Reading an antibody interface with a Pedobacter acyl carrier protein

Target, an acyl carrier protein from Pedobacter: MPELNNTEIIELLRAKIADHVKIEIDQVDPARNLDEIGLSSLQAVIISGELEDVLEVEIDPMIMFENKTINEVAEKIMQLTNG

Starting antibody Fv: VH: DVQLQESGPSLVKPSQTLSLTCSVTGDLLRVRYLSWIRKFPGNRLEYMGYVEYNGNAYYNPSLKSRISITRDTSKNQYYLDLNSVTTEDTATYYCANIWLEYWGQGTLVTVSA VL: DIVLTQSPATLSVTPGNSVSLSCRASQSIDDVLHWYQQKSHESPRLLIKANSIRLSGIPSRFSGSGSGTDFTLSINSVETEDFGMYFCQQVKQYPYTFGGGTKLEIK

Folding the sequences together gives this model.
Amino acid sequence: MPELNNTEIIELLRAKIADHVKIEIDQVDPARNLDEIGLSSLQAVIISGELEDVLEVEIDPMIMFENKTINEVAEKIMQLTNG
Amino acid sequence: DVQLQESGPSLVKPSQTLSLTCSVTGDLLRVRYLSWIRKFPGNRLEYMGYVEYNGNAYYNPSLKSRISITRDTSKNQYYLDLNSVTTEDTATYYCANIWLEYWGQGTLVTVSA
Amino acid sequence: DIVLTQSPATLSVTPGNSVSLSCRASQSIDDVLHWYQQKSHESPRLLIKANSIRLSGIPSRFSGSGSGTDFTLSINSVETEDFGMYFCQQVKQYPYTFGGGTKLEIK
């Protein structure tokens, strides 16, 4: 699981967000601004922790506030796993 | 598991630079952001800042241009430099990950003439 | 900066009794608050993240509650190993800030 590609990370993010916000996954557009999706600060921190468990890499709890879209979050996560 | 350990001098003179090292061993992916925290006499904790594995850093505005947090990825070491210290910088200094879940043991630095 | 005010500064308790430690934020932090324990000569230990999520290995006698600006760490049936300092921390926004601490000591 720690070596997911960019597409797999995007899909993982979409699934986690859809589950926590209680919307259908096809409504989670990876290019849309995250602040428009209705994610609370608490949900964002919880999802960050869940991603750490799946990916086995440290993820900043602020990652979803420091990036505008799921695409940008996935790109950042890819960067964290390199090295 | 991952282990963090601080090292450096225990005594620094006023106006000098305080320089500390944090060595990270074990599961390195558990530490992609290295934070420095200090605890003053009287038990006040201050979050000083962090550096990301890629070299990007964040610094507490209260420390402004006095602080530099850097890393050497080939050694898995992270560094704290605090310039122009005064006796008010006397504290126990800790390194930790960004969630503050994994901590080093801490090192007491006394700033005294 | 978000100011966290912890009270009381010192709490004396006989082992077996229960206690509550208060942390009050200067503004809403959306429950993004952590609780730490620090015993003498040890590094801080994360007990509870995000107000209510107890870390693995933390005894169930520790629990977090509250919301918005008012938070409580509860310790049911205090044990002798629980004495030490307790800190709250907000991670809603940088710079992260800590409360001034509550010292839990034997009565």

The site spans the target's helix from Ser41 to Glu52, the loop from Glu56 to Met62, and the chain's end from Lys76 to Gly83. Antibody residues are marked VH or VL, and numbering runs sequentially along each chain. All structures and binding outcomes here are computer predictions, not measurements. Each variant is built on and compared with the reference, the best design so far.

Q: Does VL Val91 to Ile cost us anything in binding?

A: Yes, predicted binding weakens. The side chain trades a glancing contact with target Met62 for one with Val45. VL Asp30 also loses a hydrogen bond to target Ser41, which may contribute.

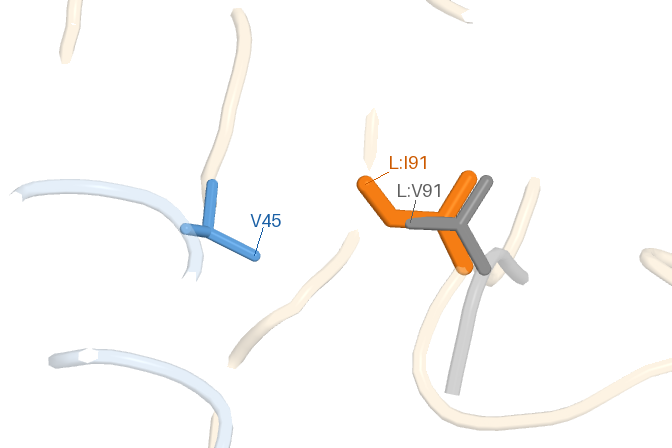
VL Val91 to Ile beside target Val45, with the old side chain gray, the new one orange and the target blue. In every panel, a dashed line is a polar contact in that particular model; a bond that most other predictions lack is treated as absent in the text.

Q: In brief, what does VL Asp31 to Val do to binding?

A: A steep predicted decline. Aspartate rests against target Leu42. Valine might seem a natural partner for leucine, yet the antibody can no longer be placed reliably, and the contacts do not say why.

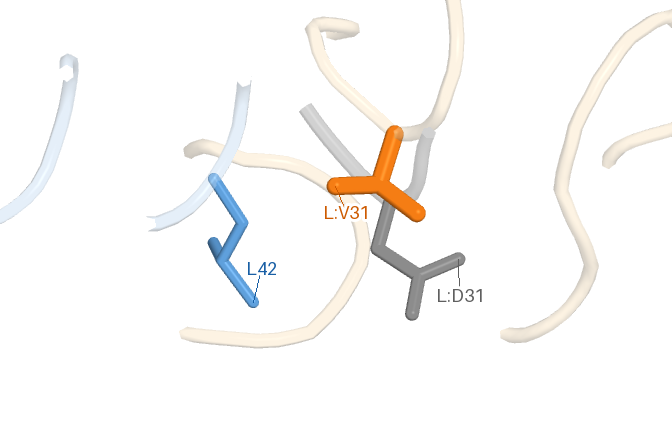
VL Asp31 to Val, with target Leu42.

Q: Is VL Val32 to Asn likely to hurt the interaction?

A: Yes, it is expected to hurt badly. Valine lies against target Ser41 and Val45, whereas asparagine yields no dependable complex. A polar amide probably suits this partly hydrophobic patch poorly.

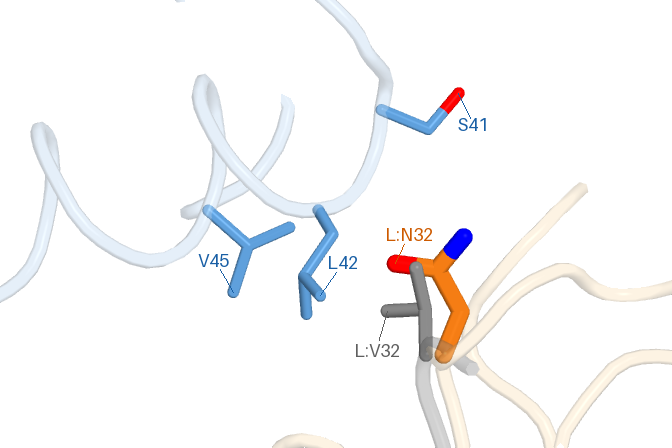
VL Val32 to Asn, overlaid on the earlier pose, with target Ser41, Leu42 and Val45.

Q: How does VH Glu52 to His affect recognition of the target?

A: Predicted recognition suffers greatly. Glutamate forms a salt bridge with target Lys76, and with histidine the binding mode becomes uncertain. Losing the negative charge is a plausible cause.

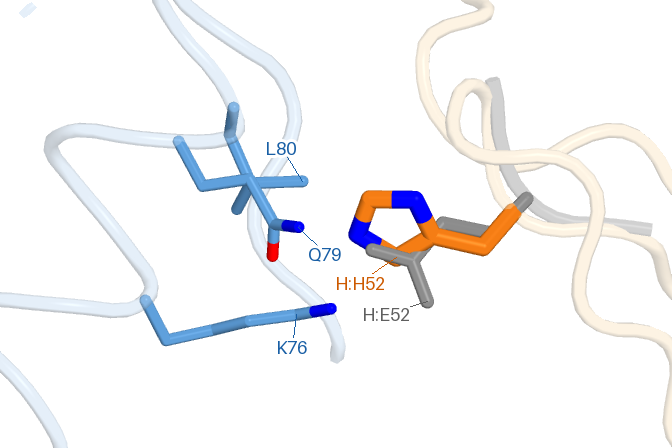
VH Glu52 to His, overlaid on the earlier pose, with target Lys76, Gln79 and Leu80.

Q: Do VH Tyr53 to Ala and VH Ile98 to Leu together cost any binding?

A: Yes, a great deal of predicted binding is lost. The tyrosine hydrogen-bonds to the backbone of target Gly83, while the isoleucine lies against target Glu58 and Asp60. No convincing complex remains, and either mutation could be responsible.

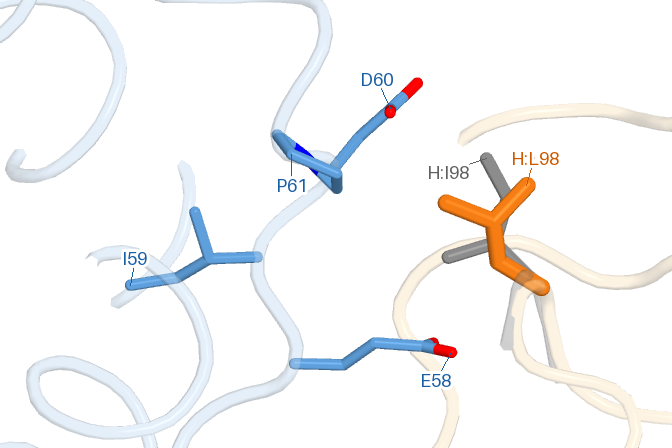
VH Ile98 to Leu, with target Glu58 through Pro61.

Q: What follows from VH Trp99 to Tyr with VL Val32 to Tyr?

A: A large predicted decline. The tryptophan nestles among target Val45, Ser48, Gly49 and Pro61, hydrogen-bonding to target Glu52 and the Ile59 backbone. The valine also meets target Val45. The variant has no reliable placement: tyrosine may underfill one site, crowd the other, or both.

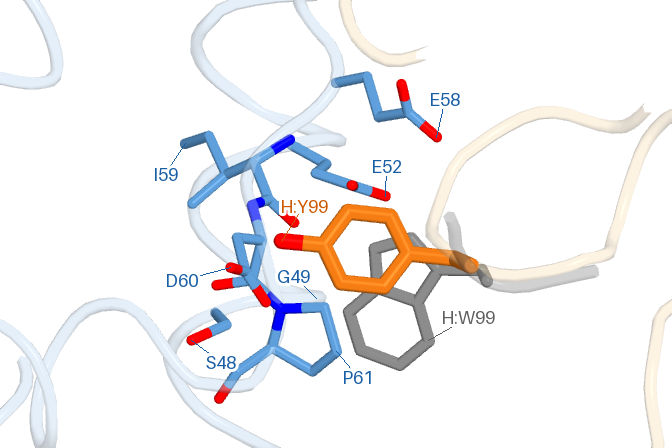
VH Trp99 to Tyr, overlaid on the earlier pose, with target Ser48, Gly49, Glu52 and Glu58 through Pro61.

Q: Could you tell me whether VL Val91 to Ile with VL Lys92 to Leu is likely to hurt?

A: No, it is predicted to help, and this becomes the reference. Isoleucine now sits against target Pro61, while leucine only grazes target Met62 and Ser41, the lysine's former partner. The isoleucine alone does harm, so the leucine makes the difference, perhaps by letting the loop settle differently. VL Asp30 again loses a hydrogen bond to target Ser41, so that loss is tolerable.

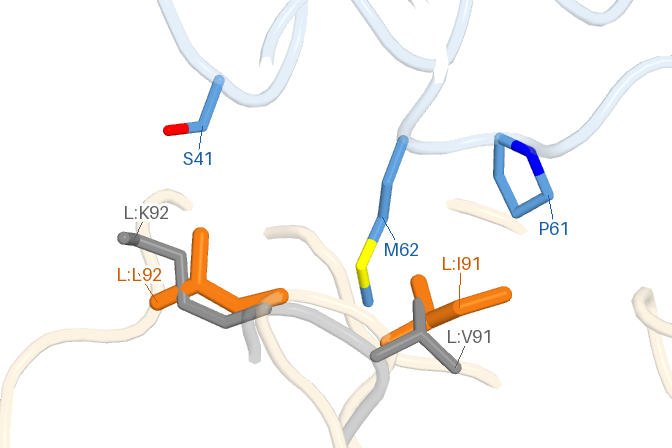
VL Val91 to Ile and Lys92 to Leu, with target Ser41, Pro61 and Met62.

Q: What happens to recognition with VH Glu52 to Gln and VL Tyr96 to Ser?

A: Modelled recognition suffers. The salt bridge to target Lys76 and the tyrosine's contact with target Met62 both vanish, and neither replacement finds a lasting partner. Gains elsewhere, including VL Leu92 against target Phe65, apparently cannot compensate.

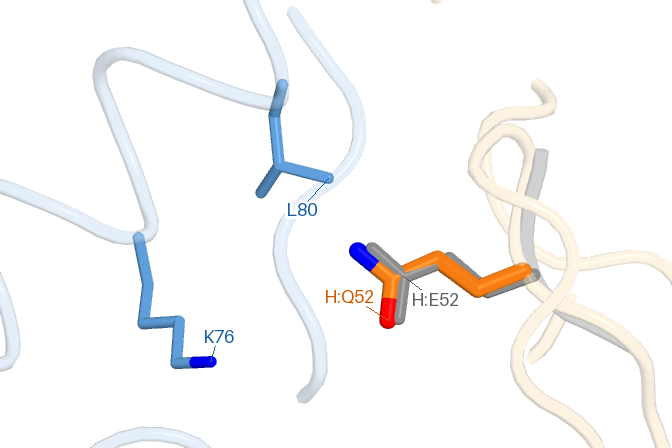
VH Glu52 to Gln, with target Lys76 and Leu80.

Q: Is there a binding cost to VL Asp30 to Phe with VL Ile91 to Leu?

A: Yes, a heavy predicted cost. Phenylalanine still touches target Ser41 but lacks aspartate's hydrogen bonds to the Ser41 and Leu42 backbone. Leucine only brushes target Pro61, where isoleucine fits closely. Either loss could matter.

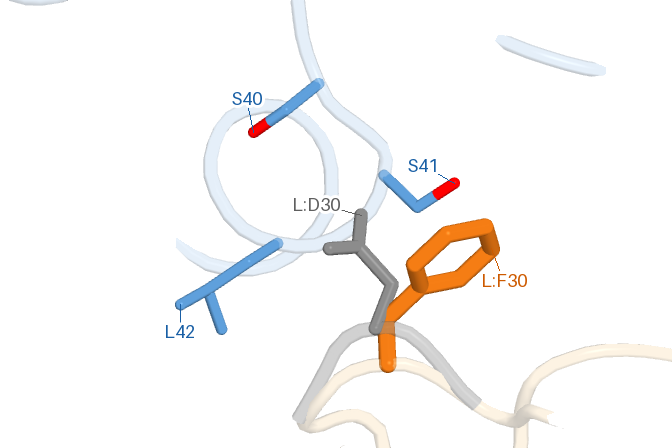
VL Asp30 to Phe, with target Ser40, Ser41 and Leu42.

Q: How would you sum up VL Asp30 to Tyr with VL Asp31 to Ile?

A: A sharp decline in computed binding. Tyrosine leans on target Leu42 without aspartate's hydrogen bonds to the target backbone, and isoleucine scarcely reaches that leucine. VL Val32 and VL Ile91 lose their packing too, suggesting that the added bulk displaces VL.

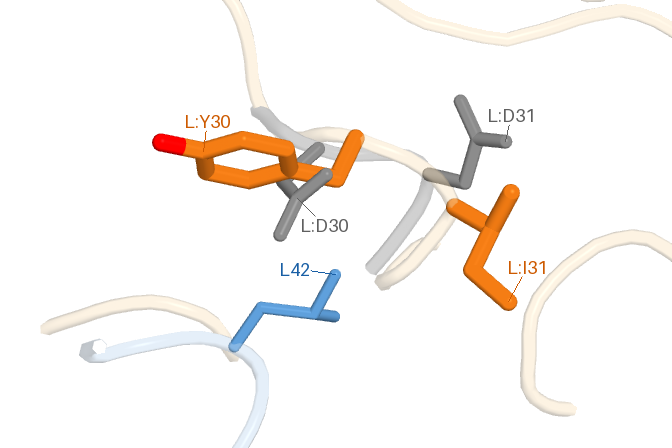
VL Asp30 to Tyr and Asp31 to Ile beside target Leu42, with the old binder overlaid on the new pose.

Q: Would VL Asp31 to Gly be likely to hurt the interaction?

A: No, it is expected to help, and glycine joins the reference. Its contact with target Leu42 is fainter than aspartate's, and VH gives up some packing on target Ile59 and Pro61, but VL Ile53 now reaches target Ile46. Given the valine result, this position may need room or backbone flexibility more than hydrophobic surface.

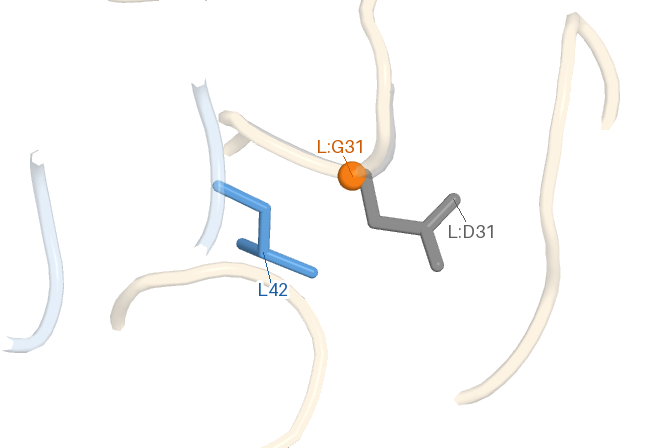
VL Asp31 to Gly, with target Leu42.

Q: Can you help me understand how VH Glu52 to Asp with VL Leu33 to Val affects recognition?

A: Predicted recognition suffers severely. Aspartate keeps the charge but loses the bridge to target Lys76, presumably because it is shorter. VL position 33 makes no lasting target contact with either side chain, though an indirect effect remains possible.

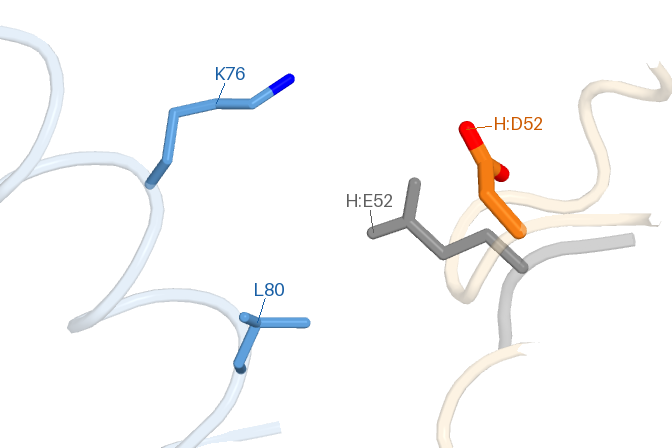
VH Glu52 to Asp, with target Lys76 and Leu80.

Q: Does VH Leu29 to Phe cost us any binding?

A: No, predicted binding holds about level, and the reference keeps leucine. Phenylalanine retains the contact with target Val57 and the backbone hydrogen bond to Glu58. It also reaches target Met1 and Thr81, without evident benefit.

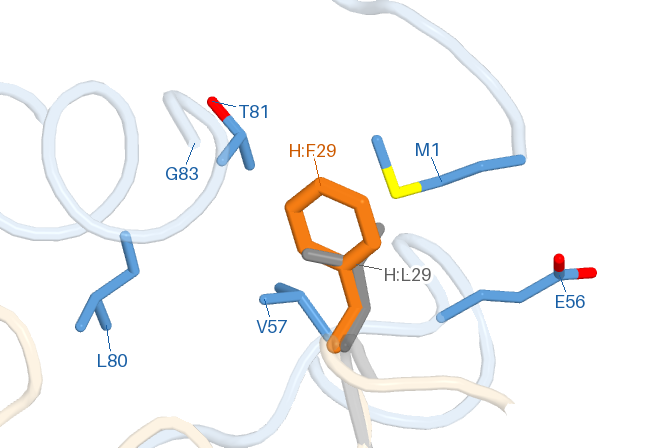
VH Leu29 to Phe, with target Met1, Val57 and Thr81.

Q: Briefly, what is the consequence of VL Leu92 to Val?

A: A predicted decline. In the current reference, leucine rests on target Phe65. Valine, probably too short, merely grazes target Met62, and VL Ile53 loses its contact with target Ile46.

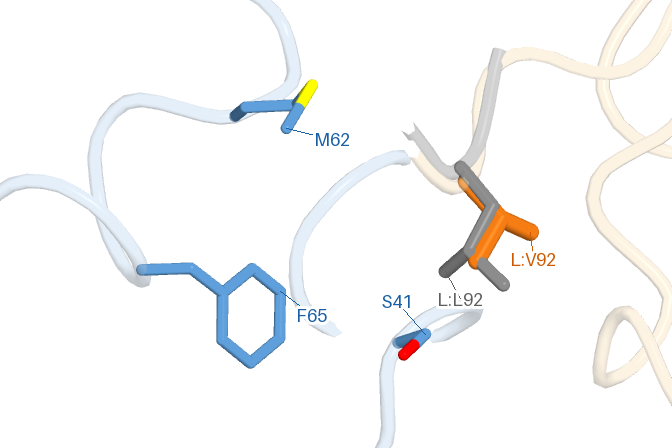
VL Leu92 to Val, with target Ser41, Met62 and Phe65.

Q: Should we expect VH Ile98 to Pro to hurt the interaction?

A: Yes, the predicted damage is severe. Isoleucine hydrogen-bonds through its backbone to target Glu58 and lies against Asp60. Proline lacks a backbone NH and constrains the loop, which may explain why no credible complex emerges.

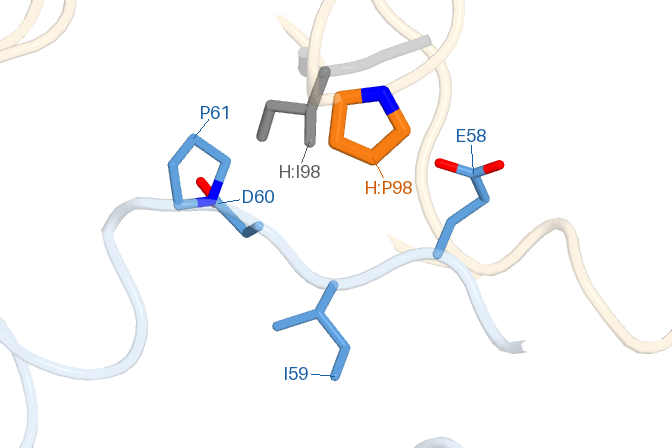
VH Ile98 to Pro, with target Glu58 through Pro61.

Q: How does recognition respond to VH Leu29 to Ile with VL Ile91 to Val?

A: Modelled recognition suffers greatly. The outgoing residues cover target Val57 and Pro61 respectively, and the variant has no trustworthy bound arrangement. Both mutations look conservative, and their effects cannot be separated.

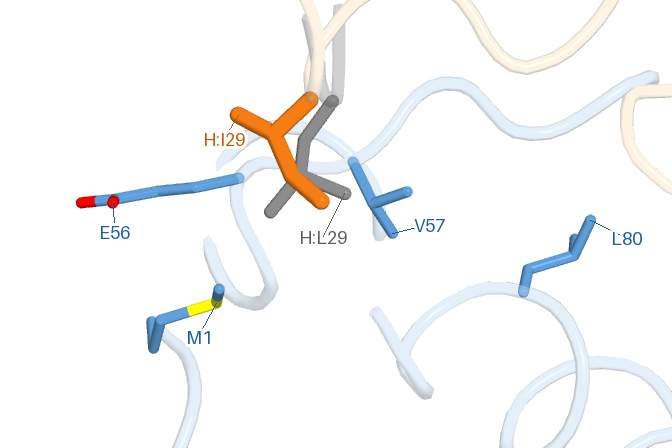
VH Leu29 to Ile, with target Met1, Glu56, Val57 and Leu80.

Q: Do VL Asn51 to Leu and VL Tyr96 to Arg cost anything in binding?

A: No, the pair gains predicted binding and enters the reference. Leucine meets target Leu42, where asparagine has no lasting contact. Arginine exchanges tyrosine's packing against target Met62 for a salt bridge with Asp60. Both pairings make chemical sense, but neither is tested alone.

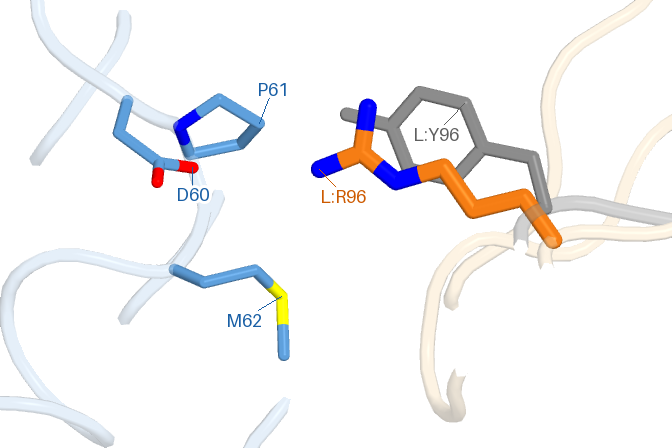
VL Tyr96 to Arg, with target Asp60, Pro61 and Met62.

Q: In short, what does VL Ala50 to Phe do to binding?

A: A large predicted decline. Alanine only skims the target helix, whereas phenylalanine presses on its Val45 and Ile46. However, VL Val32, VL Leu51 and VL Ile53 lose their respective contacts with target Ser41, Leu42 and Ile46, so the ring may act as a wedge.

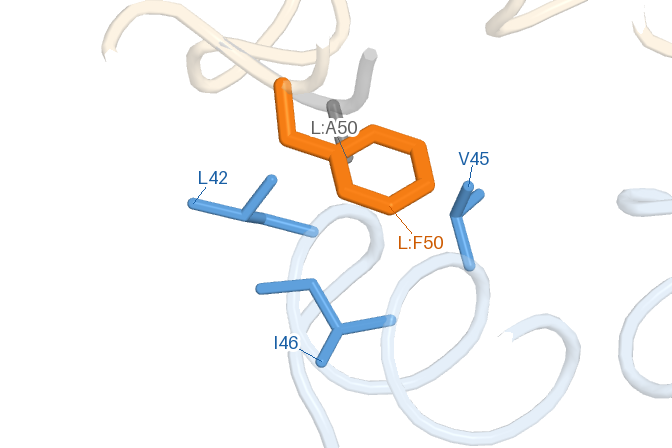
VL Ala50 to Phe, with target Leu42, Val45 and Ile46.

The best design is predicted to bind far better than the start. Its mutations are all in VL: Asp31 to Gly, Asn51 to Leu, Val91 to Ile, Lys92 to Leu and Tyr96 to Arg.

Final design: VH: DVQLQESGPSLVKPSQTLSLTCSVTGDLLRVRYLSWIRKFPGNRLEYMGYVEYNGNAYYNPSLKSRISITRDTSKNQYYLDLNSVTTEDTATYYCANIWLEYWGQGTLVTVSA VL: DIVLTQSPATLSVTPGNSVSLSCRASQSIDGVLHWYQQKSHESPRLLIKALSIRLSGIPSRFSGSGSGTDFTLSINSVETEDFGMYFCQQILQYPRTFGGGTKLEIK

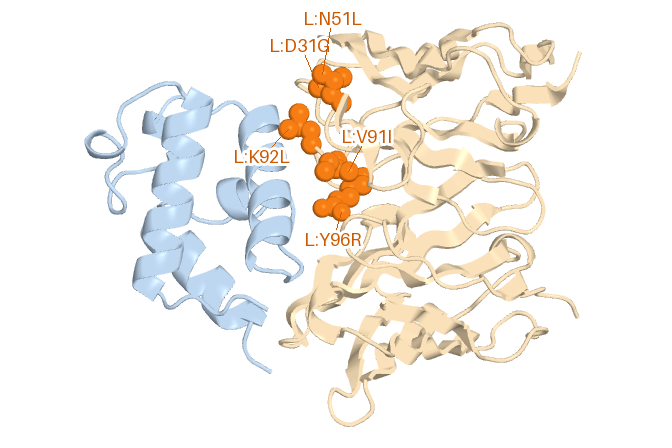
The final complex, with the target pale blue, the binder pale orange and the mutated side chains as orange spheres.

The predictions favor keeping the VH hydrogen bonds around target Glu58, made by VH Leu29, Arg32, Tyr33, Asn97 and Ile98, largely through their backbones. They also favor VH Trp99 between the target's helix and loop, and a full-length glutamate at VH 52 to reach target Lys76.

In VL, they favor aliphatic side chains at 32, 51, 53, 91 and 92, facing a target surface that includes Leu42, Val45, Ile46 and Pro61. These go with aspartate at VL 30 beside target Ser41, glycine at VL 31, a small residue at VL 50, and arginine at VL 96 opposite target Asp60. They argue against proline at VH 98, asparagine at VL 32, and extra hydrophobic bulk at VL 30, 31 or 50, where a new contact can come at the expense of its neighbours.